# Fitting a minibinder to a putative pyridoxamine 5'-phosphate oxidase

An isoleucine on a target loop lay at the heart of this site, with hydrophobic neighbors and charged residues farther out. The target was a putative pyridoxamine 5'-phosphate oxidase family protein from the Terrabacteria group, possibly a single domain of it.

Target sequence: MNRVVEELKKVKIFYIATVEDDQPRVRPFSSIAEFEGNAYICTGKHKEIYSQISKNPKIELSGMYDGGTWLRVSATLELDERVEAQESVLNDPTGPSQLYKPNDGRFVVYKLTNVKALKYNFYAAPEEIK

Starting 76-residue minibinder: GEEEIIAGAEAVIAATAGDNSERLEKKRRELAKLIMQLRTLQGMRDRKDLIDPSDAPEIAYMIKFIANEIQKVAAQ

A model of the two together, with the target as the first chain:
């Protein structure tokens, strides 16, 4: 299993930061899936996050573990228009299958590329997740 | 509903509090975090004036997702 997917599934609710011009924007997320060995997230074309990613695909994810330590994941998002990718995200237990369907004209999925993931703690250097 | 799910999880935390096994300590910590996540999302839902309106369906979905996770962990 992809290690970033595994860690985000432990976190459950995480937050995704995007950039709108020079302004950071942040909101909660819960969906994370693996397809072809890569981590995937999703949204809808009607959402502000879609236009933000379309102009600047650099993101950061962050979330907290059950002991108060936390995860940071930096990545560049790459749109994947294949129906197989969309189905993998929607079939994941975290997938938003109540909100979207494959090829519904709104649903989009993104592969995380250039991933750097760090687990933070209270007393030592962060652990890089590979 | 959501409040019944939270109450059930809190009851599991209380009922297992005297058992120091690693499994139950982890279970209690996980339930506590999930409850906090659910309460945070409920707060966002209740303050629609403070969130992007287009996020309301996703917040509702995440509430259902976390409520289900609480039930699964509580039953383990």
């Amino acid at each position: 299993m992809n290690r970033v997917v595994e860690e985000l599934k432990k976190v459950k609710i995480f937050y995704i930061a995007t950039v709108e011009d020079d302004q950071p924007r942040v909101r909660p997320f819960s969906s994370i899936a693996e397809f072809e060995g890569n981590a995937y997230i999703c949204t809808g074309k009607h959402k502000e996050i879609y236009s933000q990613i379309s102009k600047n695909p650099k993101i950061e994810l962050s979330g907290m573990y059950d002991g108060g330590t936390w995860l940071r994941v930096s990545a560049t998002l790459e749109l994947d228009e294949r129906v197989e990718a969309q189905e993998s995200v929607l079939n994941d237990p975290t997938g938003p299958s109540q909100l979207y369907k494959p090829n519904d004209g709104r649903f989009v999925v993104y592969k995380l590329t250039n991933v750097k993931a760090l687990k933070y703690n209270f007393y030592a250097a962060p652990e890089e997740i590979k | 509903g959501e409040e019944e799910i939270i109450a059930g999880a809190e009851a599991v935390i209380a009922a297992t509090a005297g058992d120091n096994s690693e499994r139950l300590e982890k279970k209690r910590r996980e339930l506590a975090k999930l409850i906090m996540q659910l309460r945070t999302l409920q707060g966002m839902r209740d303050r629609k004036d403070l969130i992007d309106p287009s996020d309301a369906p996703e917040i509702a979905y995440m509430i259902k997702f976390i409520a289900n996770e609480i039930q699964k962990v509580a039953a383990q």

The binder faced the target with its second and third helices and the loop between them. All structures and binding effects here were computed, not measured. Every substitution was made in the binder, and each variant was compared with the parent sequence, the best design up to that point.

## 1. Position 64

The first variant changed K to V at position 64 in helix 3, where the lysine grazed target Q98. Predicted affinity held about level, and the parent sequence stayed. Valine made no lasting contact, suggesting that the lysine had contributed little.

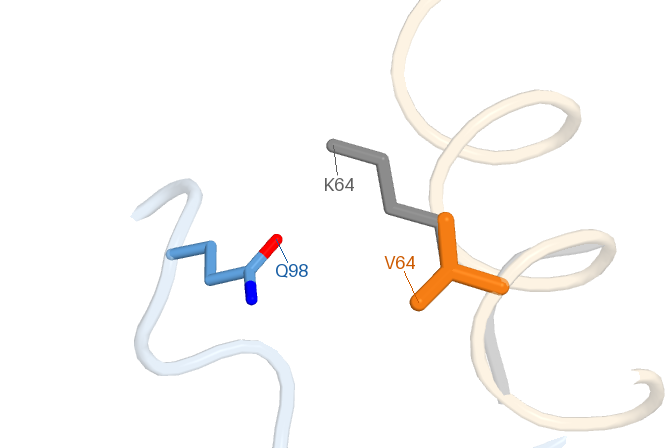
K to V at position 64 near target Q98, with the old side chain gray, the new one orange and the target's residues blue. Here and below, any dashes link polar atoms that lie close in one sampled model; only those that persist from model to model count as bonds in the text.

## 2. Positions 30 and 58

This variant combined E to R at position 30 with E to D at position 58. In helix 2, E30 brushed target K12 and D66. In helix 3, E58 formed a salt bridge with target K47, lay against K47 and L99, and hydrogen-bonded to Y100.

The result was a better predicted binder and became the parent sequence. R30 and binder K33 both gained salt bridges to target D66, while D58 kept only the bridge to K47. Replacing an acid with a base beside D66 plausibly helped, but neither substitution was tested alone.

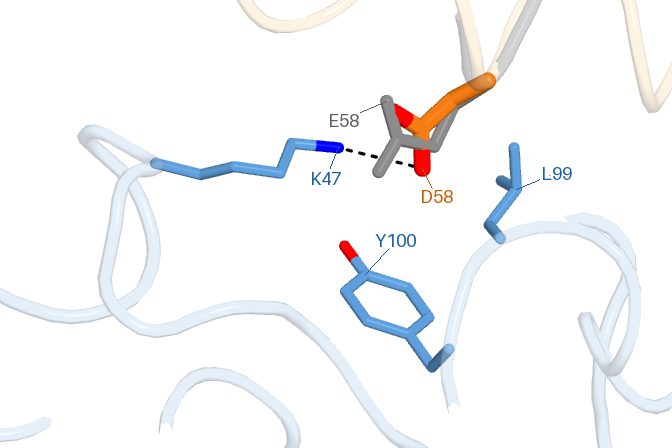
E to D at position 58, with target K47, L99 and Y100.

## 3. Position 71

Next came Q to E at position 71, a helix 3 site with no stable target contact. Predicted binding was essentially unchanged, so the parent sequence remained. The glutamate also stayed clear of the target, which probably explains the indifference.

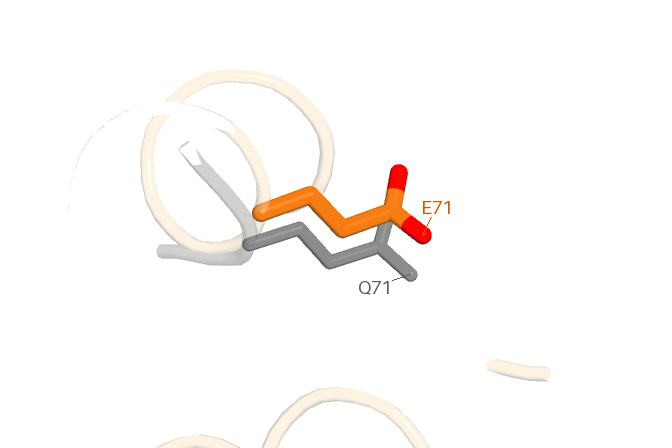
Q to E at position 71, with no target residue close enough to draw.

## 4. Positions 29 and 58

R to K at position 29 accompanied D to I at position 58. R29, in helix 2, skimmed target D66 and G67, and D58 paired with target K47.

Predicted affinity fell sharply, and the variant was dropped. K29 still grazed D66, while I58 rested on target L99 and could not pair with K47. The lost salt bridge was a likely cause, though the other substitution and weakened contacts elsewhere may have contributed.

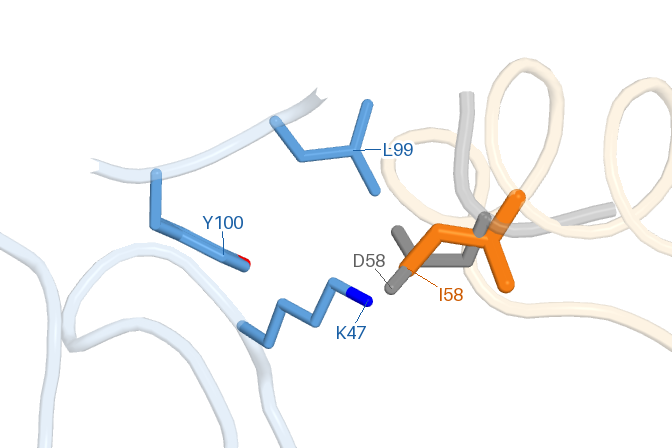
D to I at position 58, with target K47, L99 and Y100.

## 5. Positions 34 and 69

L to Y at position 34 was paired with E to D at position 69. Both old residues met target K12, the leucine by packing from helix 2 and the glutamate by a salt bridge from helix 3.

The pair was expected to leave affinity much the same and was not kept. Y34 still leaned on K12 and D69 still paired with it, so each apparently filled its predecessor's role.

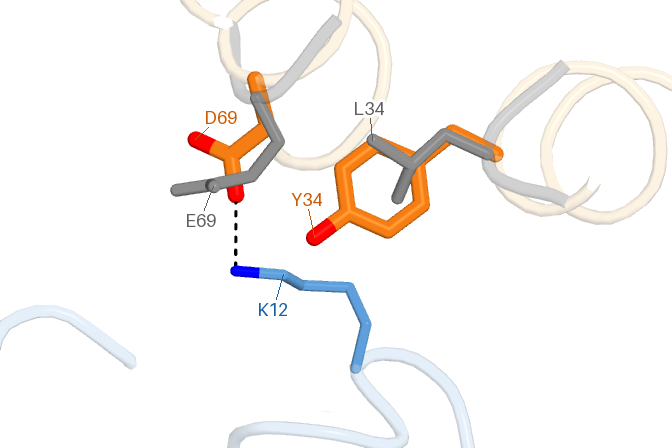
L to Y at position 34 and E to D at position 69, around target K12.

## 6. Position 33

The substitution was K to L at position 33 in helix 2. The lysine hydrogen-bonded to the backbone of target K10 and V11, touched M64 and D66, and formed a salt bridge with D66.

Leucine was predicted to impair binding and was discarded. It settled against target Y65 and D66, but packing evidently could not replace the hydrogen bonds and charge of the lysine's amino group.

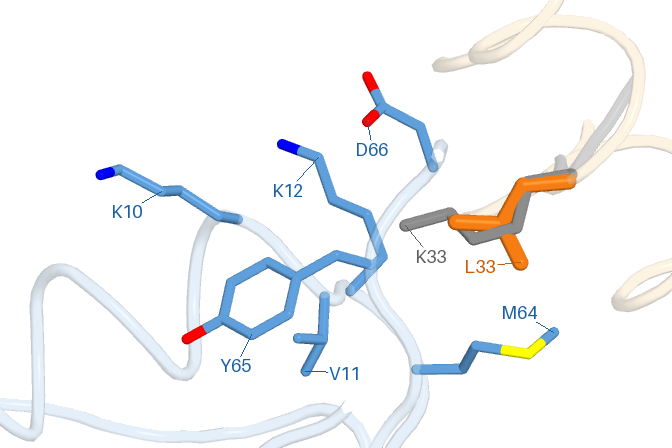
K to L at position 33, with target K10, V11, K12, M64, Y65 and D66.

## 7. Position 37

This variant carried Q to R at position 37 in helix 2. The glutamine lay against target I13 and hydrogen-bonded to the backbone of V11 and I13.

It was a far poorer predicted binder, and the parent sequence stood. No reliable binding pose emerged. An amide can both donate and accept hydrogen bonds, and the longer, donor-only arginine may not have suited this stretch of backbone.

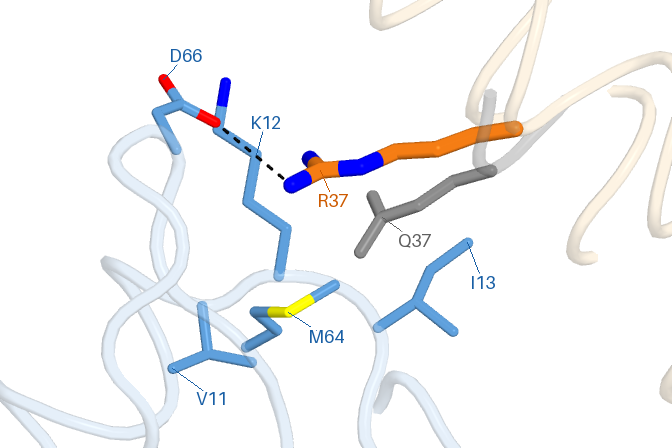
Q to R at position 37, with target V11, K12, I13, M64 and D66.

## 8. Positions 34 and 41

Helix 2 received L to I at position 34 and L to F at position 41. L34 touched target K12, while L41 nestled against I13 and P28.

Together they were predicted to destabilize the complex severely, and neither was retained. The binder could not be placed with confidence. Phenylalanine may have crowded I13 and P28, or the β-branched isoleucine may have disturbed the helix.

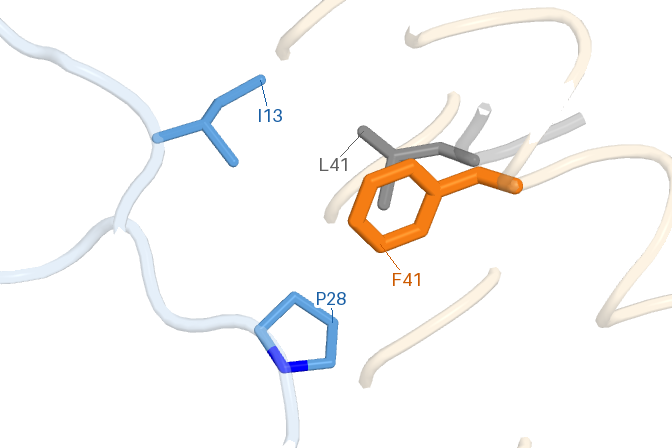
L to F at position 41, with target I13 and P28.

## 9. Position 37

Here the change was Q to E at position 37, replacing the amide that bonded to the backbone of target V11 and I13. Predicted affinity dropped steeply, leaving the parent sequence in place.

E37 still touched I13 but made neither hydrogen bond, and binder K33 lost its bridge to target D66. Glutamate has nearly the shape of glutamine but cannot donate to a backbone carbonyl, which pointed to the importance of the amide itself.

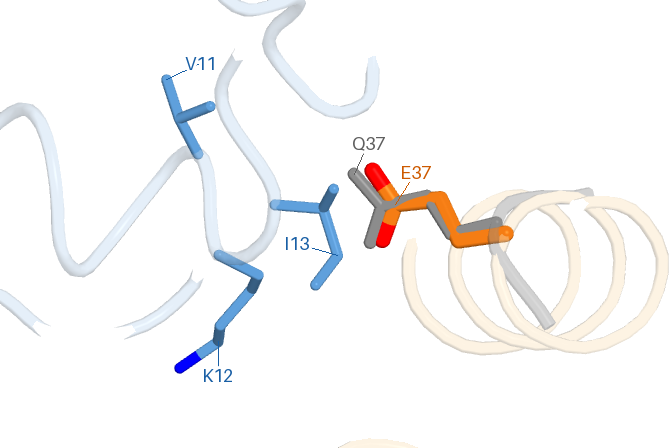
Q to E at position 37, with target V11, K12 and I13.

## 10. Positions 33 and 59

K to R at position 33 came with I to L at position 59. K33 engaged target D66 and the backbone of K10 and V11, whereas I59, in helix 3, had no persistent target contact.

The combination was expected to reduce affinity greatly and was set aside. Yet R33 preserved the hydrogen bonds and salt bridge, and L59 remained off the interface. The contacts did not explain the loss.

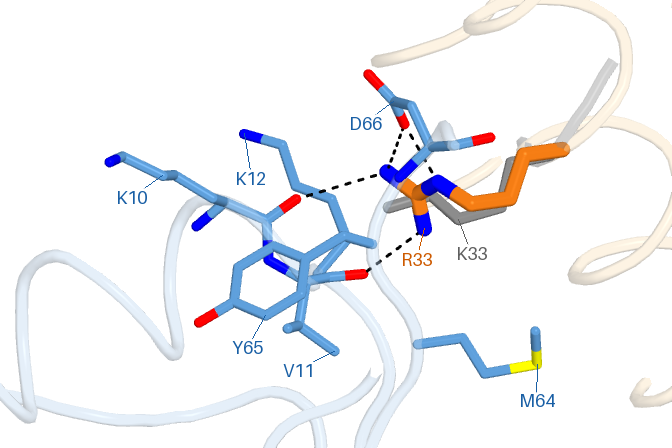
K to R at position 33, with target K10, V11, K12, M64, Y65 and D66.

## 11. Positions 33 and 66

This variant joined K to I at position 33 with I to F at position 66. K33 made its polar contacts with target K10, V11 and D66, and binder I66 pressed on target I13 from helix 3.

A much poorer predicted binder resulted, and it was abandoned. Its pose was too uncertain to interpret. Loss of the amino group, extra bulk beside I13, or both could have been responsible.

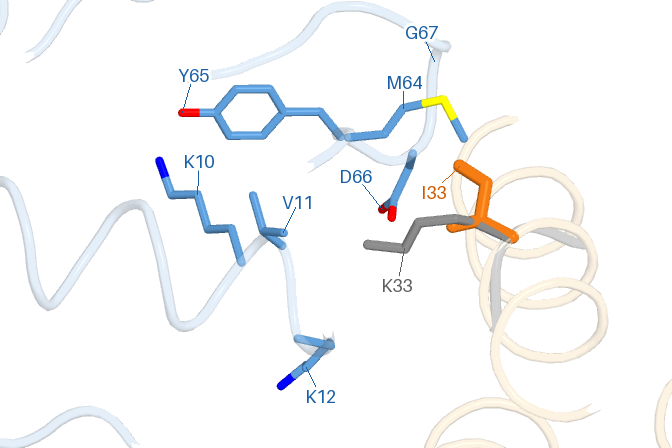
K to I at position 33, laid onto the earlier design's pose, with target K10, V11, K12, M64, Y65, D66 and G67.

## 12. Position 61

Helix 3 received Y to I at position 61. The tyrosine hydrogen-bonded to the backbone of target T94 and G95 and rested on P96 and L99.

Predicted affinity rose, and this became the parent sequence. I61 gave up those hydrogen bonds and packed against target Q98 and L99, while binder K33 gained a bond to the backbone of target M64. A compact hydrophobic side chain may have fitted this loop more comfortably.

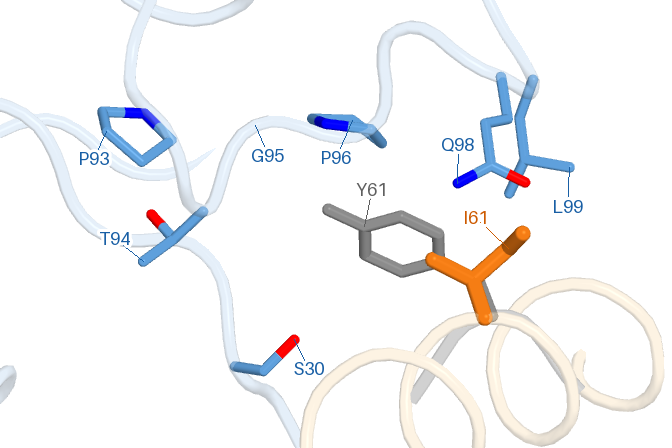
Y to I at position 61, with target S30, P93, T94, G95, P96, Q98 and L99.

## 13. Position 37

Q to I at position 37 replaced the glutamine that touched target I13 and bonded to the V11 and I13 backbone. This was predicted to impair binding badly and was not adopted. I37 kept the packing on I13 without the hydrogen bonds. As with glutamate, contact alone seemed insufficient.

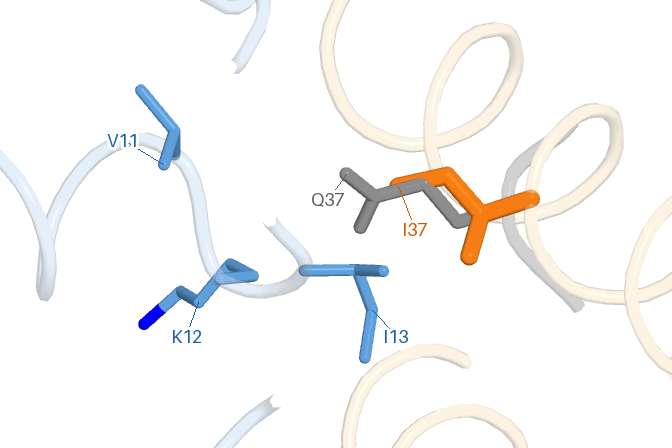
Q to I at position 37, with target V11, K12 and I13.

## 14. Positions 33 and 58

K to F at position 33 was combined with D to A at position 58. K33 paired with target D66 and bonded to the backbone of K10, V11 and M64, while D58 paired with target K47.

The complex was predicted to be strongly destabilized, so the parent sequence was retained. F33 lay across target M64, Y65 and D66, and A58 scarcely reached K47 and L99. Binder R29 picked up a bridge to D66, apparently too little to offset the polar contacts lost at both positions.

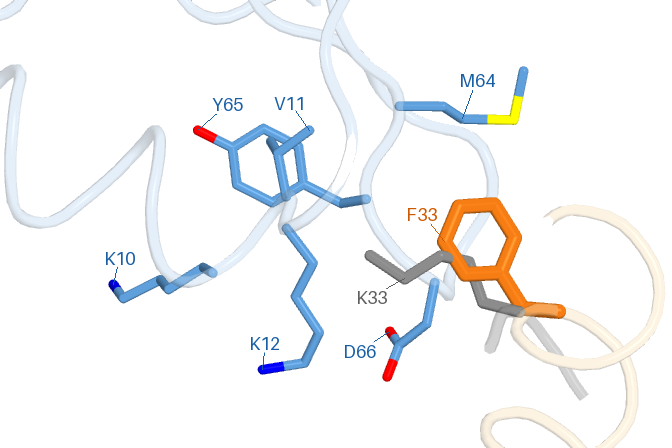
K to F at position 33, with target K10, V11, K12, M64, Y65 and D66.

## 15. Position 51

In the connecting loop, I to E at position 51 altered a residue with no regular target contact. The substitution was expected to enhance affinity and entered the parent sequence.

E51 formed a salt bridge with target R25, and binder D52 and S54 gained backbone-mediated hydrogen bonds to target E48 and K47, respectively. These gains presumably outweighed any repulsion between E51 and nearby E48.

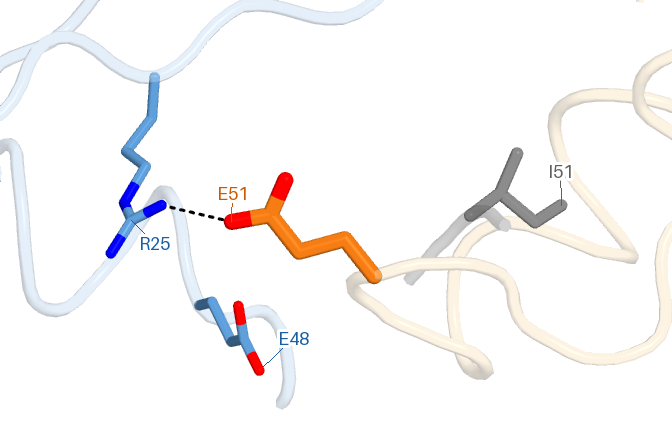
I to E at position 51, with target R25 and E48.

## 16. Position 44

This variant made M to K at position 44 in helix 2, where methionine covered target Y15 and P28. Predicted affinity fell drastically, and the parent sequence was kept. No dependable pose was found, perhaps because a charge was costly to bury against these rings.

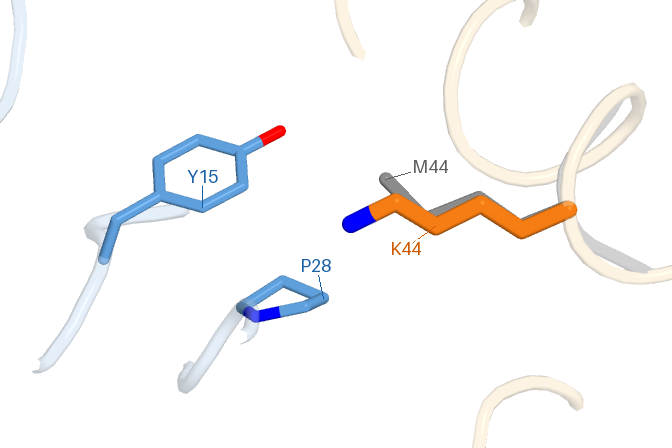
M to K at position 44, laid onto the earlier design's pose, with target Y15 and P28.

## What the target wanted

Variant 15 was the best design, carrying R30, E51, D58 and I61. It was a far better predicted binder than the start, with a confidently modelled interface.

Final sequence: GEEEIIAGAEAVIAATAGDNSERLEKKRRRLAKLIMQLRTLQGMRDRKDLEDPSDAPDIAIMIKFIANEIQKVAAQ

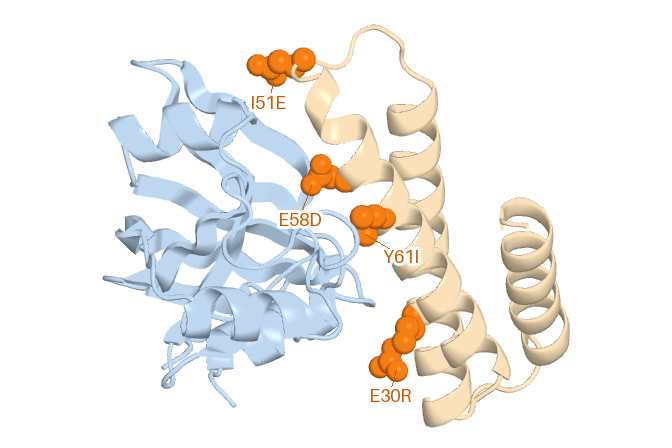
The final complex, with the target pale blue, the binder pale orange and side chains that differ from the start as orange spheres.

The predictions favored a hydrophobic center, with binder L41, M44, M62 and I66 covering the patch around target I13 and P28, and F65 alongside. They preferred isoleucine to tyrosine at binder position 61, against target L99. Beside the center, they favored glutamine at binder position 37 and lysine at 33, both bonding to target backbone.

Around the rim they favored complementary charges: binder R30 and K33 for target D66, and acids at binder positions 51 for R25, 55 and 58 for K47, and 69 for K12.

They argued against replacing Q37, making position 33 hydrophobic, or putting lysine at 44. With less certainty, because these substitutions came in pairs, they also disfavored arginine at 33, phenylalanine at 41 or 66, and removing the acid at 58.